The target was a restriction alleviation protein of the Lar family, or possibly one domain of it.

Target sequence: MDSNSKEKKLIINWLECDLCGSSNIEVTTTYGNPELLYAEDKCQCLGCGADGVIECDDGIAWANWYEEQSND

Starting nanobody, numbered sequentially along the chain: QVQLVESGGGLVQAGGSLRLSCAASGFSLSVWRMEWYRQAPGKEREGVAQLIIIGHGTRYADSVKGRFTISRDNAKNTVYLQMNSLKPEDTAVYYCNVLVLIEEGLLDDYWGQGTQVTVSA

Folding the sequences together gives this model.
Amino acid sequence: MDSNSKEKKLIINWLECDLCGSSNIEVTTTYGNPELLYAEDKCQCLGCGADGVIECDDGIAWANWYEEQSND
Amino acid sequence: QVQLVESGGGLVQAGGSLRLSCAASGFSLSVWRMEWYRQAPGKEREGVAQLIIIGHGTRYADSVKGRFTISRDNAKNTVYLQMNSLKPEDTAVYYCNVLVLIEEGLLDDYWGQGTQVTVSA
């Protein structure tokens, strides 16, 4: 437990939105930095507004985007 | 110094309308997202409306869809919330929030002080 566990918001330009292709990806993280993200950190595309979550496996991180449920 | 000034709140009868404004002042802002939140007595603060600046994307809480509209004045750092068909359940303090790029790769958000909206039956 530490008293300095406030969330910060980073633009992570090596991520990409699967819906619109933007590299303007906001990641909200307590312990992450531009080079290291943690699973379950939340993200949002600042191009189209899509929401997502960071997933990590075997030293690799990526965004998993929630898809729109209506396709018109 | 950055300041967010909300206005437009007040007392209105059910079925009525109000338009909230949130004006940012104190510097040129690199604003990326504008939002409205609300907090009723005894409840946690909840998101109401969101505007993504670049894509003009808007999102709304289910309870306000079709009744509330978020918009922005392109000439000013001002965001609006048009609230129509108001219900007593909409009674709350409404807060604006803006997300700003404060340095390379780092975002931060700013909150207004809130404006009271009271909807009487």
């Amino acid at each position: 437990m530490d008293s300095n566990s406030k969330e910060k918001k980073l633009i992570i330009n090596w991520l990409e939105c699967d819906l619109c292709g933007s590299s303007n990806i906001e990641v909200t993280t307590t312990y992450g930095n531009p080079e290291l993200l943690y699973a379950e950190d939340k993200c949002q595309c600042l191009g189209c507004g899509a929401d997502g979550v960071i997933e990590c496996d075997d030293g690799i991180a990526w965004a998993n985007w929630y898809e729109e449920q209506s396709n018109d | 110094q950055v300041q967010l000034v909300e206005s437009g709140g007040g007392l209105v009868q059910a079925g009525g309308s109000l338009r909230l404004s949130c004006a940012a002042s104190g510097f040129s802002l690199s604003v990326w997202r504008m939002e409205w939140y609300r907090q009723a007595p005894g409840k946690e603060r909840e998101g109401v409306a969101q505007l993504i600046i670049i894509g003009h994307g808007t999102r709304y809480a289910d309870s306000v869809k079709g009744r509330f509209t978020i918009s922005r004045d392109n000439a000013k750092n001002t965001v609006y919330l048009q609230m129509n068909s108001l219900k007593p359940e909409d009674t709350a303090v409404y807060y604006c929030n803006v997300l700003v790029l404060i340095e390379e790769g780092l975002l931060d958000d700013y909150w207004g002080q809130g404006t009271q909206v009271t909807v009487s039956a």

All structures and changes in binding described here were computed, not measured.

Step 1 combined I to T at position 52, in the binder's CDR2, with L to D at position 107, in CDR3. The predicted effect on binding was a large reduction, and the starting design remained the incumbent. I52 had rested against target L46 and G49, while L107 had lain across target K9, I11 and E26 and made a backbone hydrogen bond with K9. The variant could not be placed reliably, plausibly because two hydrophobic contacts had turned polar and an acid would have faced target E26.

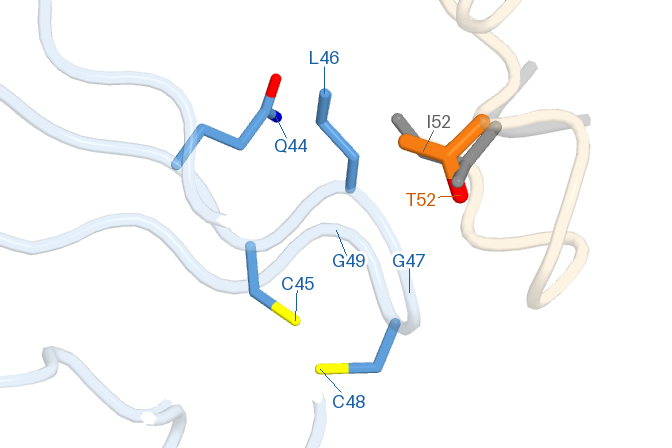
I to T at position 52 near target L46 and G49, with the old side chain gray, the new one orange and target residues blue. The close-ups each come from a single predicted structure, whose polar contacts are dashed; the discussion ignores those that don't recur across predictions.

Step 2 tried I to L at position 52 and G to S at position 105, in CDR3. The variant was predicted to bind about as well as the incumbent, which stayed. L52 kept target L46 but traded G49 for C48. S105 preserved the backbone hydrogen bond to target I11 and reached P34, while binder G55 lost its backbone bond to target G47.

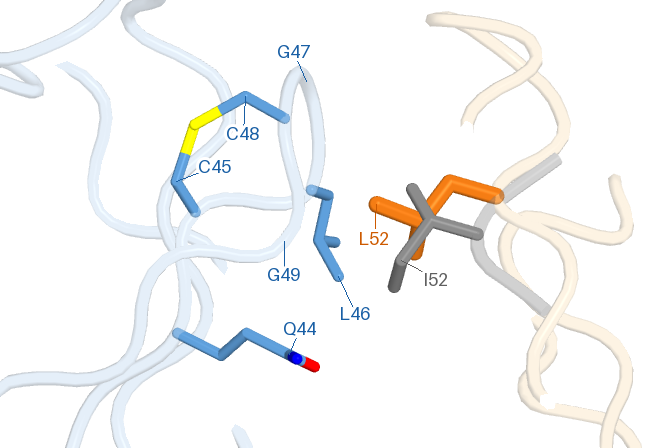
I to L at position 52, beside target L46, C48 and G49.

Step 3 made L to F at position 99, in CDR3, and L to A at position 107. Modelled binding dropped sharply, and both were discarded. L99 had touched target L46, and L107 had covered target K9, I11 and E26. No trustworthy complex emerged, so crowding by the ring and a gap left by alanine were only possible explanations.

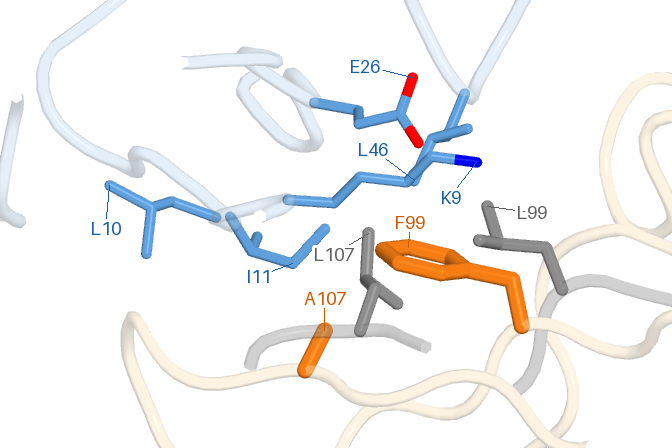
L to A at position 107 and L to F at position 99, with target K9, I11, E26 and L46.

Step 4 paired Q to R at position 50, in CDR2, with G to H at position 105. The predicted effect was an improvement, and this became the incumbent. Q50 had only hydrogen-bonded to target Q44. R50 kept that bond, lay against target Q44 and G49, bonded to the G49 backbone in place of binder R59, and formed a salt bridge with target D51. H105 retained the backbone bond to target I11. A long cation seemed well suited to this polar, acidic spot, though its share of the gain was not isolated.

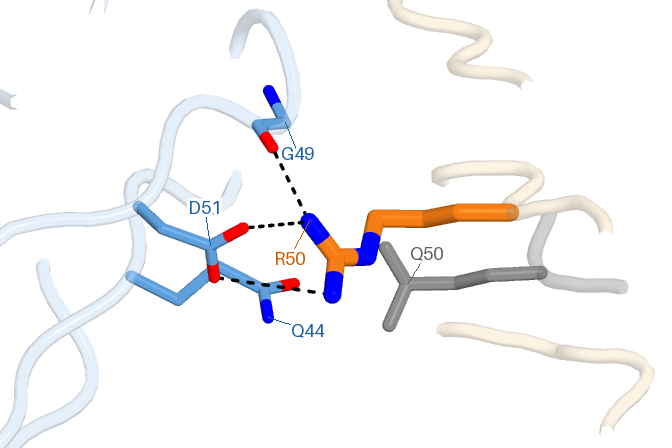
Q to R at position 50, with target Q44, G49 and D51.

Step 5 introduced I to M at position 52 and L to Q at position 101, in CDR3. The variant was a stronger predicted binder and took over as incumbent. I52 had been touching target L46, G47 and G49, and M52 added C48, perhaps because its flexible chain could follow the loop. Q101 only grazed target I11, which L101 had rested against. Elsewhere, binder L107 reached target L10, and binder D109 regained a salt bridge to target K9 seen in the starting design.

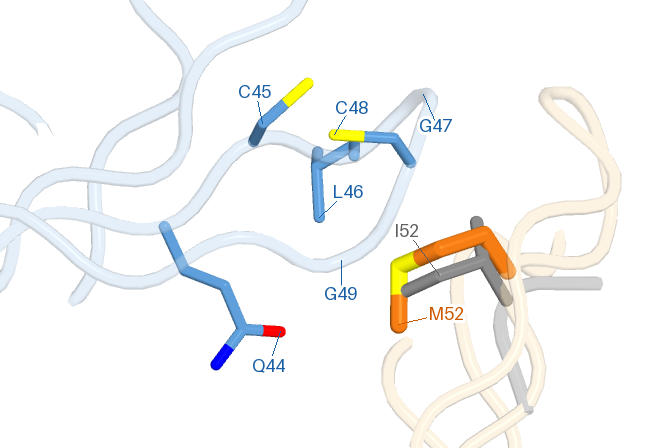
I to M at position 52, along the target stretch from Q44 to G49.

Step 6 tried E to R at position 104, in CDR3, and H to S at position 105. Modelled binding held steady, so the incumbent stayed. Either residue at 104 merely brushed target I11, and S105 matched H105 in touching target P34 and bonding to the I11 backbone. Apparently neither side chain's identity mattered much.

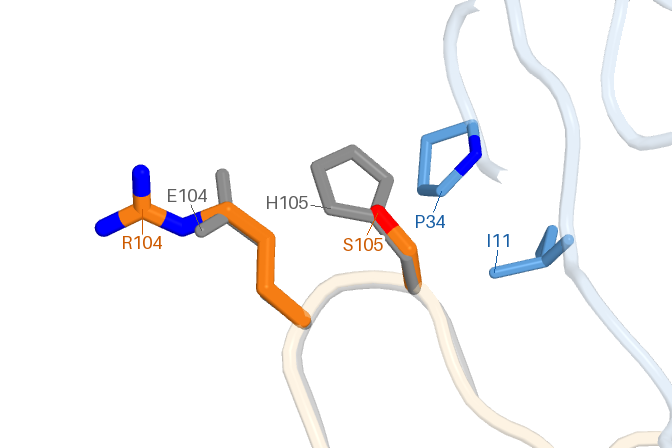
H to S at position 105 and E to R at position 104, with target I11 and P34.

Step 7 made L to R at position 99 and L to Y at position 106, also in CDR3. The predicted effect was a large reduction, and neither was kept. Both leucines had been marginal contacts in the incumbent. Y106 now met target L10 and P34, while R99 formed a salt bridge with target E26 but sat close to the like-charged K9. Binder R33, in CDR1, lost its own bridge to E26, suggesting that the new arginine had displaced an existing partner.

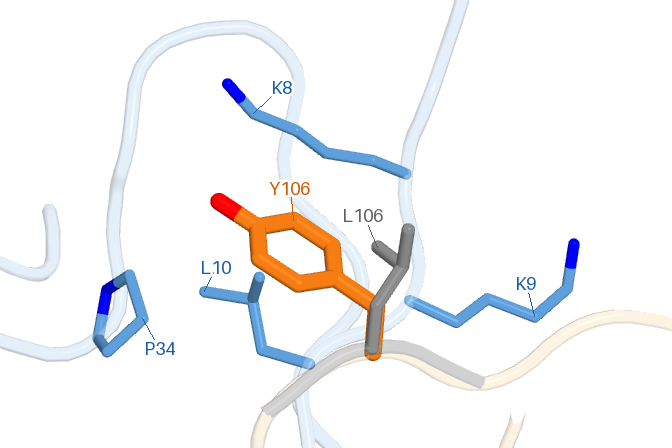
L to Y at position 106, with target K8, K9, L10 and P34.

Step 8 combined R to F at position 50 with L to I at position 107. The variant was a weaker predicted binder than the incumbent and was dropped. F50 touched target G49 but could not replace arginine's hydrogen bond to that backbone or its salt bridge to target D51. I107 reproduced leucine's contacts, so the lost polar interactions were the more visible explanation.

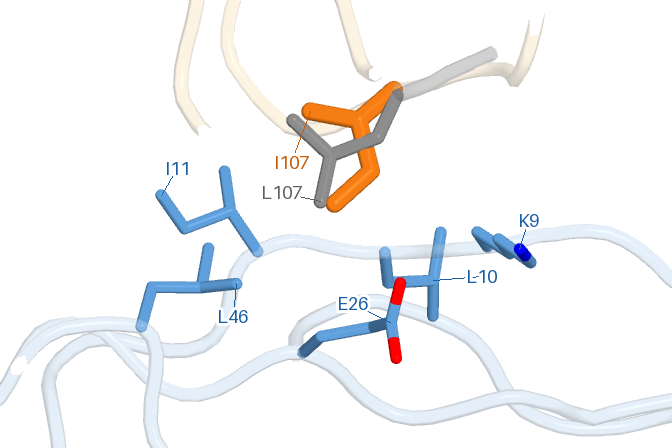
L to I at position 107, with target K9, L10, I11 and E26.

Step 9 tried L to I at position 107 with D to G at position 109, in CDR3. Modelled binding fell, leaving the incumbent in place. I107 again kept leucine's contacts, while G109 gave up the salt bridge to target K9. That loss was a likely cost, although isoleucine, shared with step 8, could have contributed both times.

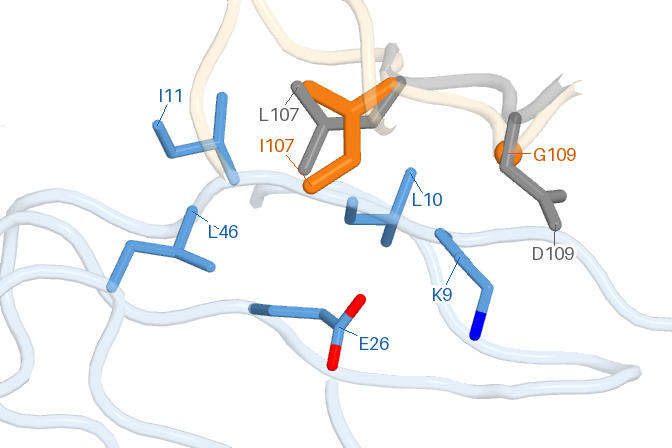
L to I at position 107 and D to G at position 109, with target K9, L10, I11 and E26.

Step 10 made R to A at position 50 and L to F at position 107. The predicted effect was a reduction, and both were set aside. A50 was too short to maintain any of arginine's contacts with target Q44, G49 and D51. F107 kept leucine's contacts and extended to target L46, but the extra coverage apparently did not compensate.

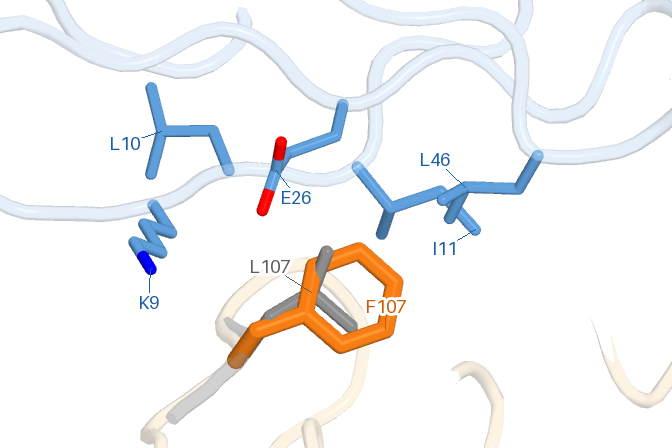
L to F at position 107, with target K9, I11, E26 and L46.

Step 11 put L to F at both positions 106 and 107. The variant was predicted to bind far more weakly than the incumbent and was discarded. F106 went from leucine's glancing contact to resting on target L10 and P34, and F107 again reached target L46, but binder D109 lost its bridge to target K9. Adjacent rings may have strained the loop, though the contacts did not explain so large a drop.

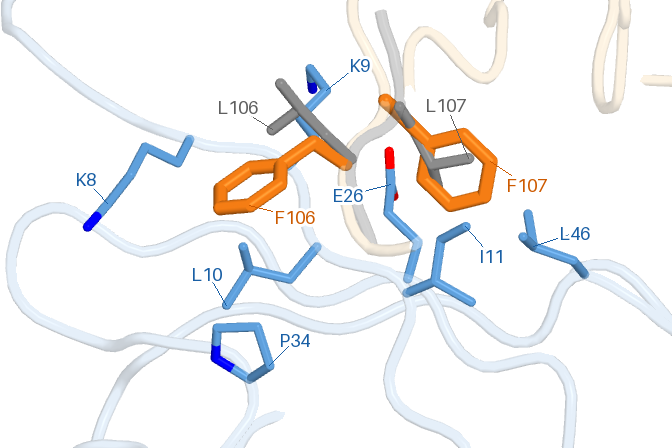
L to F at positions 106 and 107, with target K9, L10, I11, P34 and L46.

Step 12 tried G to P at position 55, in CDR2, and D to Y at position 109. Modelled binding dropped steeply, and the incumbent stayed. P55 pressed against target G47, which glycine had only skimmed, and Y109 replaced the salt bridge to target K9 with simple packing. Binder R50 also lost its bridge to target D51. Either the missing charge or proline's constraint on the backbone could have been responsible.

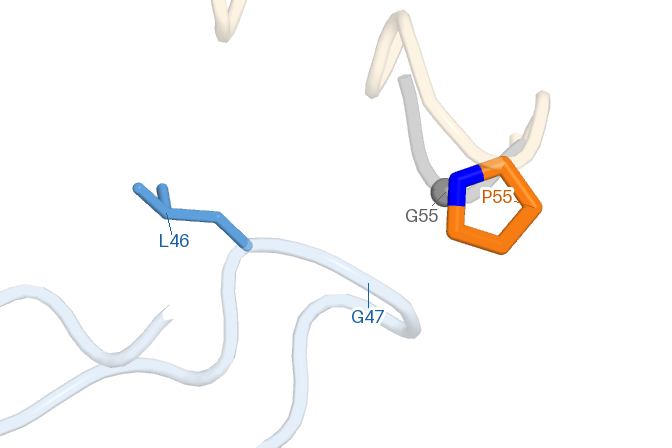
G to P at position 55, beside target L46 and G47.

Step 13 paired R to L at position 50 with L to F at position 106. The predicted effect was about neutral, so nothing was carried forward. L50 lost arginine's polar bonds and only grazed target Q44 and G49, while F106 made fuller contact than leucine with target K8 and L10 and reached P34. Gain and loss may have cancelled. Evidently R50 was replaceable in this setting, and a ring at 106 could be tolerated.

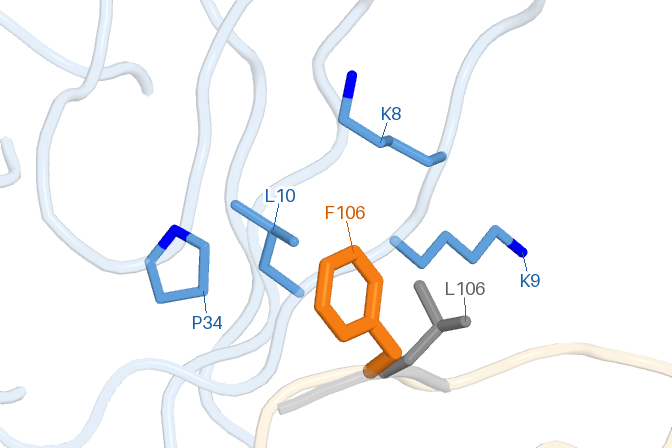
L to F at position 106, with target K8, L10 and P34.

Step 14 introduced R to S at position 50 and L to W at position 99. The variant was a much weaker predicted binder and was not kept. It had no dependable bound structure to inspect. Serine presumably could not reach target D51 as arginine had, and tryptophan may have been too bulky where leucine had sat near target K9, E26 and L46.

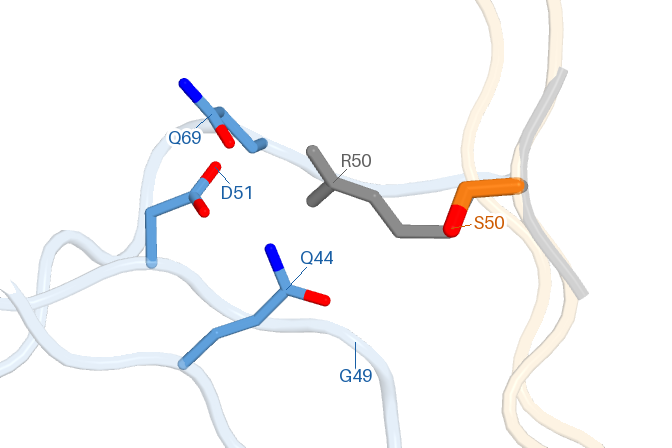
R to S at position 50, with the variant laid onto the earlier design's pose near target Q44, G49 and D51.

Step 15 tried Q to Y at position 101 and D to G at position 109. Modelled binding fell sharply, and the incumbent stayed. Q101 had lightly touched target I11 and D109 had paired with target K9, but the variant found no convincing placement. Step 9 had stayed docked with G109, which cast suspicion on the tyrosine or on the combination.

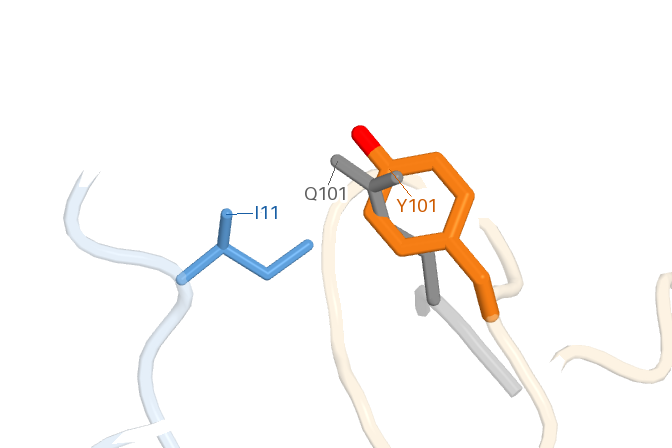
Q to Y at position 101, beside target I11.

Step 16 made L to M at position 99 and L to K at position 107. The predicted effect was a large reduction, and both were discarded. L99 had been peripheral, whereas L107 had covered target K9, L10, I11 and E26. The bound arrangement was too uncertain to interpret, but lysine would have brought positive charge next to target K9 and I11, a plausibly poor match.

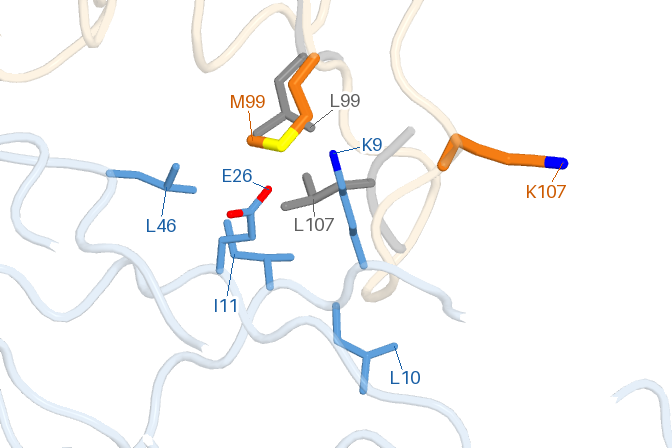
L to K at position 107 and L to M at position 99, with the variant laid onto the earlier design's pose near target K9, I11, E26 and L46.

Step 17 combined R to H at position 50 with L to M at position 99. The variant was a weaker predicted binder, so the incumbent remained. H50 held none of arginine's contacts, while M99 settled more closely than leucine against target E26 and L46. Since this complex held together with M99, lysine looked the likelier problem in step 16.

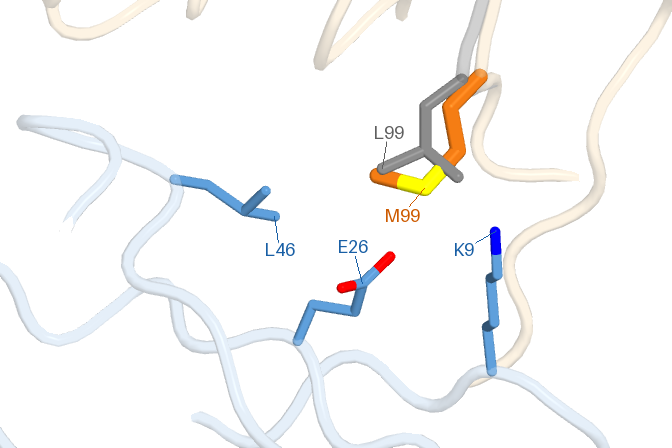
L to M at position 99, with target K9, E26 and L46.

Step 18 tried L to G at position 29, in CDR1, and V to A at position 100, in CDR3. Modelled binding rose, and the variant became the incumbent. Neither position made lasting contact with the target before or after. Binder G55 recovered its backbone bond to target G47, while binder R50 lost its contact with target Q44 and its bridge to D51. The smaller side chains may have let the loops settle differently, but the contacts did not account for the gain.

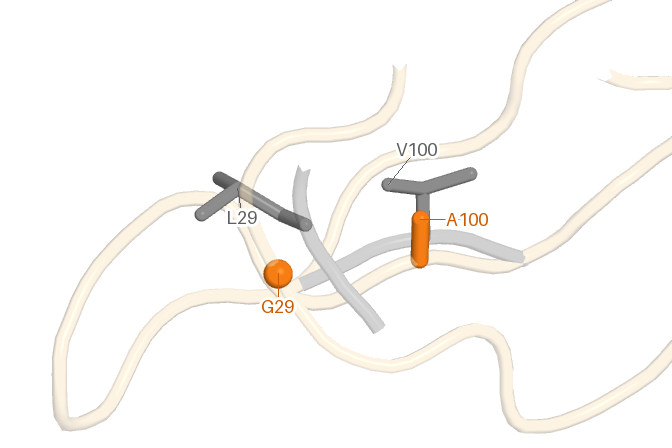
L to G at position 29 and V to A at position 100, with no target residue near enough to draw.

Step 19 made Q to E at position 101 and L to Q at position 106. The predicted effect was a reduction, and the incumbent stayed. Q101 had by then been resting against target I11, which E101 only brushed, and Q106 remained as peripheral as leucine. A charge beside that hydrophobic residue may have been unfavorable.

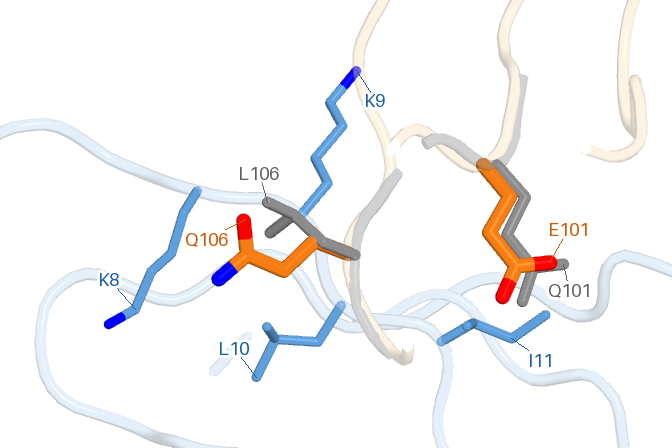
L to Q at position 106 and Q to E at position 101, with target K9, L10 and I11.

The best design was the one from step 18, carrying the mutations of steps 4, 5 and 18. It had a confidently modelled interface and was predicted to bind far better than the start.

Final sequence: QVQLVESGGGLVQAGGSLRLSCAASGFSGSVWRMEWYRQAPGKEREGVARLMIIGHGTRYADSVKGRFTISRDNAKNTVYLQMNSLKPEDTAVYYCNVLAQIEEHLLDDYWGQGTQVTVSA

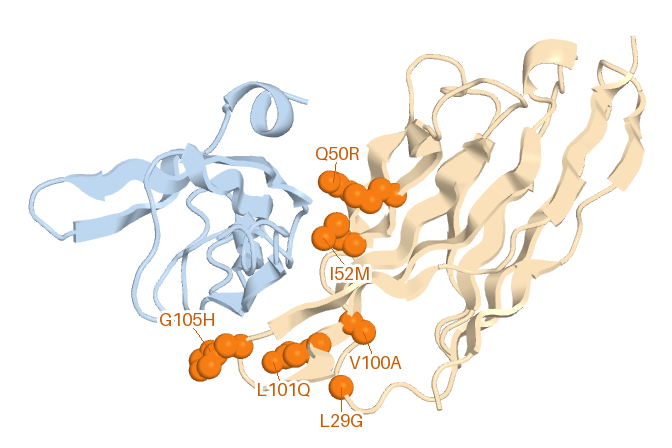
The whole final complex, with the target pale blue, the binder pale orange and side chains that differ from the start as orange spheres.

Overall, the predictions favored a binder that held two parts of this target, though the paired mutations left individual contributions uncertain. Along target K9 to I11, CDR3 made backbone hydrogen bonds from positions 105 and 107. Leucine was the favored side chain at 107: variants with D, K or A there lost their placement, and those with I or F kept the contacts but fared worse. Position 105 accepted G, S or H. The predictions also favored aspartate at 109 facing target K9, and neutral glutamine at 101 beside target I11.

Around target L46 to G49, they favored a flexible hydrophobic side chain at binder position 52, with methionine in the best design, and glycine at 55. Arginine was preferred at 50, where it bonded to the target G49 backbone, although binder R59 supplied the final salt bridge to D51. In CDR1, the unmutated W32 covered target I11, N24 and L46, while R33 engaged target E26 and Q44.

The changes to avoid, according to the predictions, were charged or tiny residues at 107, loss of the acid at 109, short side chains at 50, bulk or positive charge at 99, and rings at both 106 and 107. Extra contacts alone were a poor guide, and smaller residues away from the interface, at 29 and 100, were favored as a pair.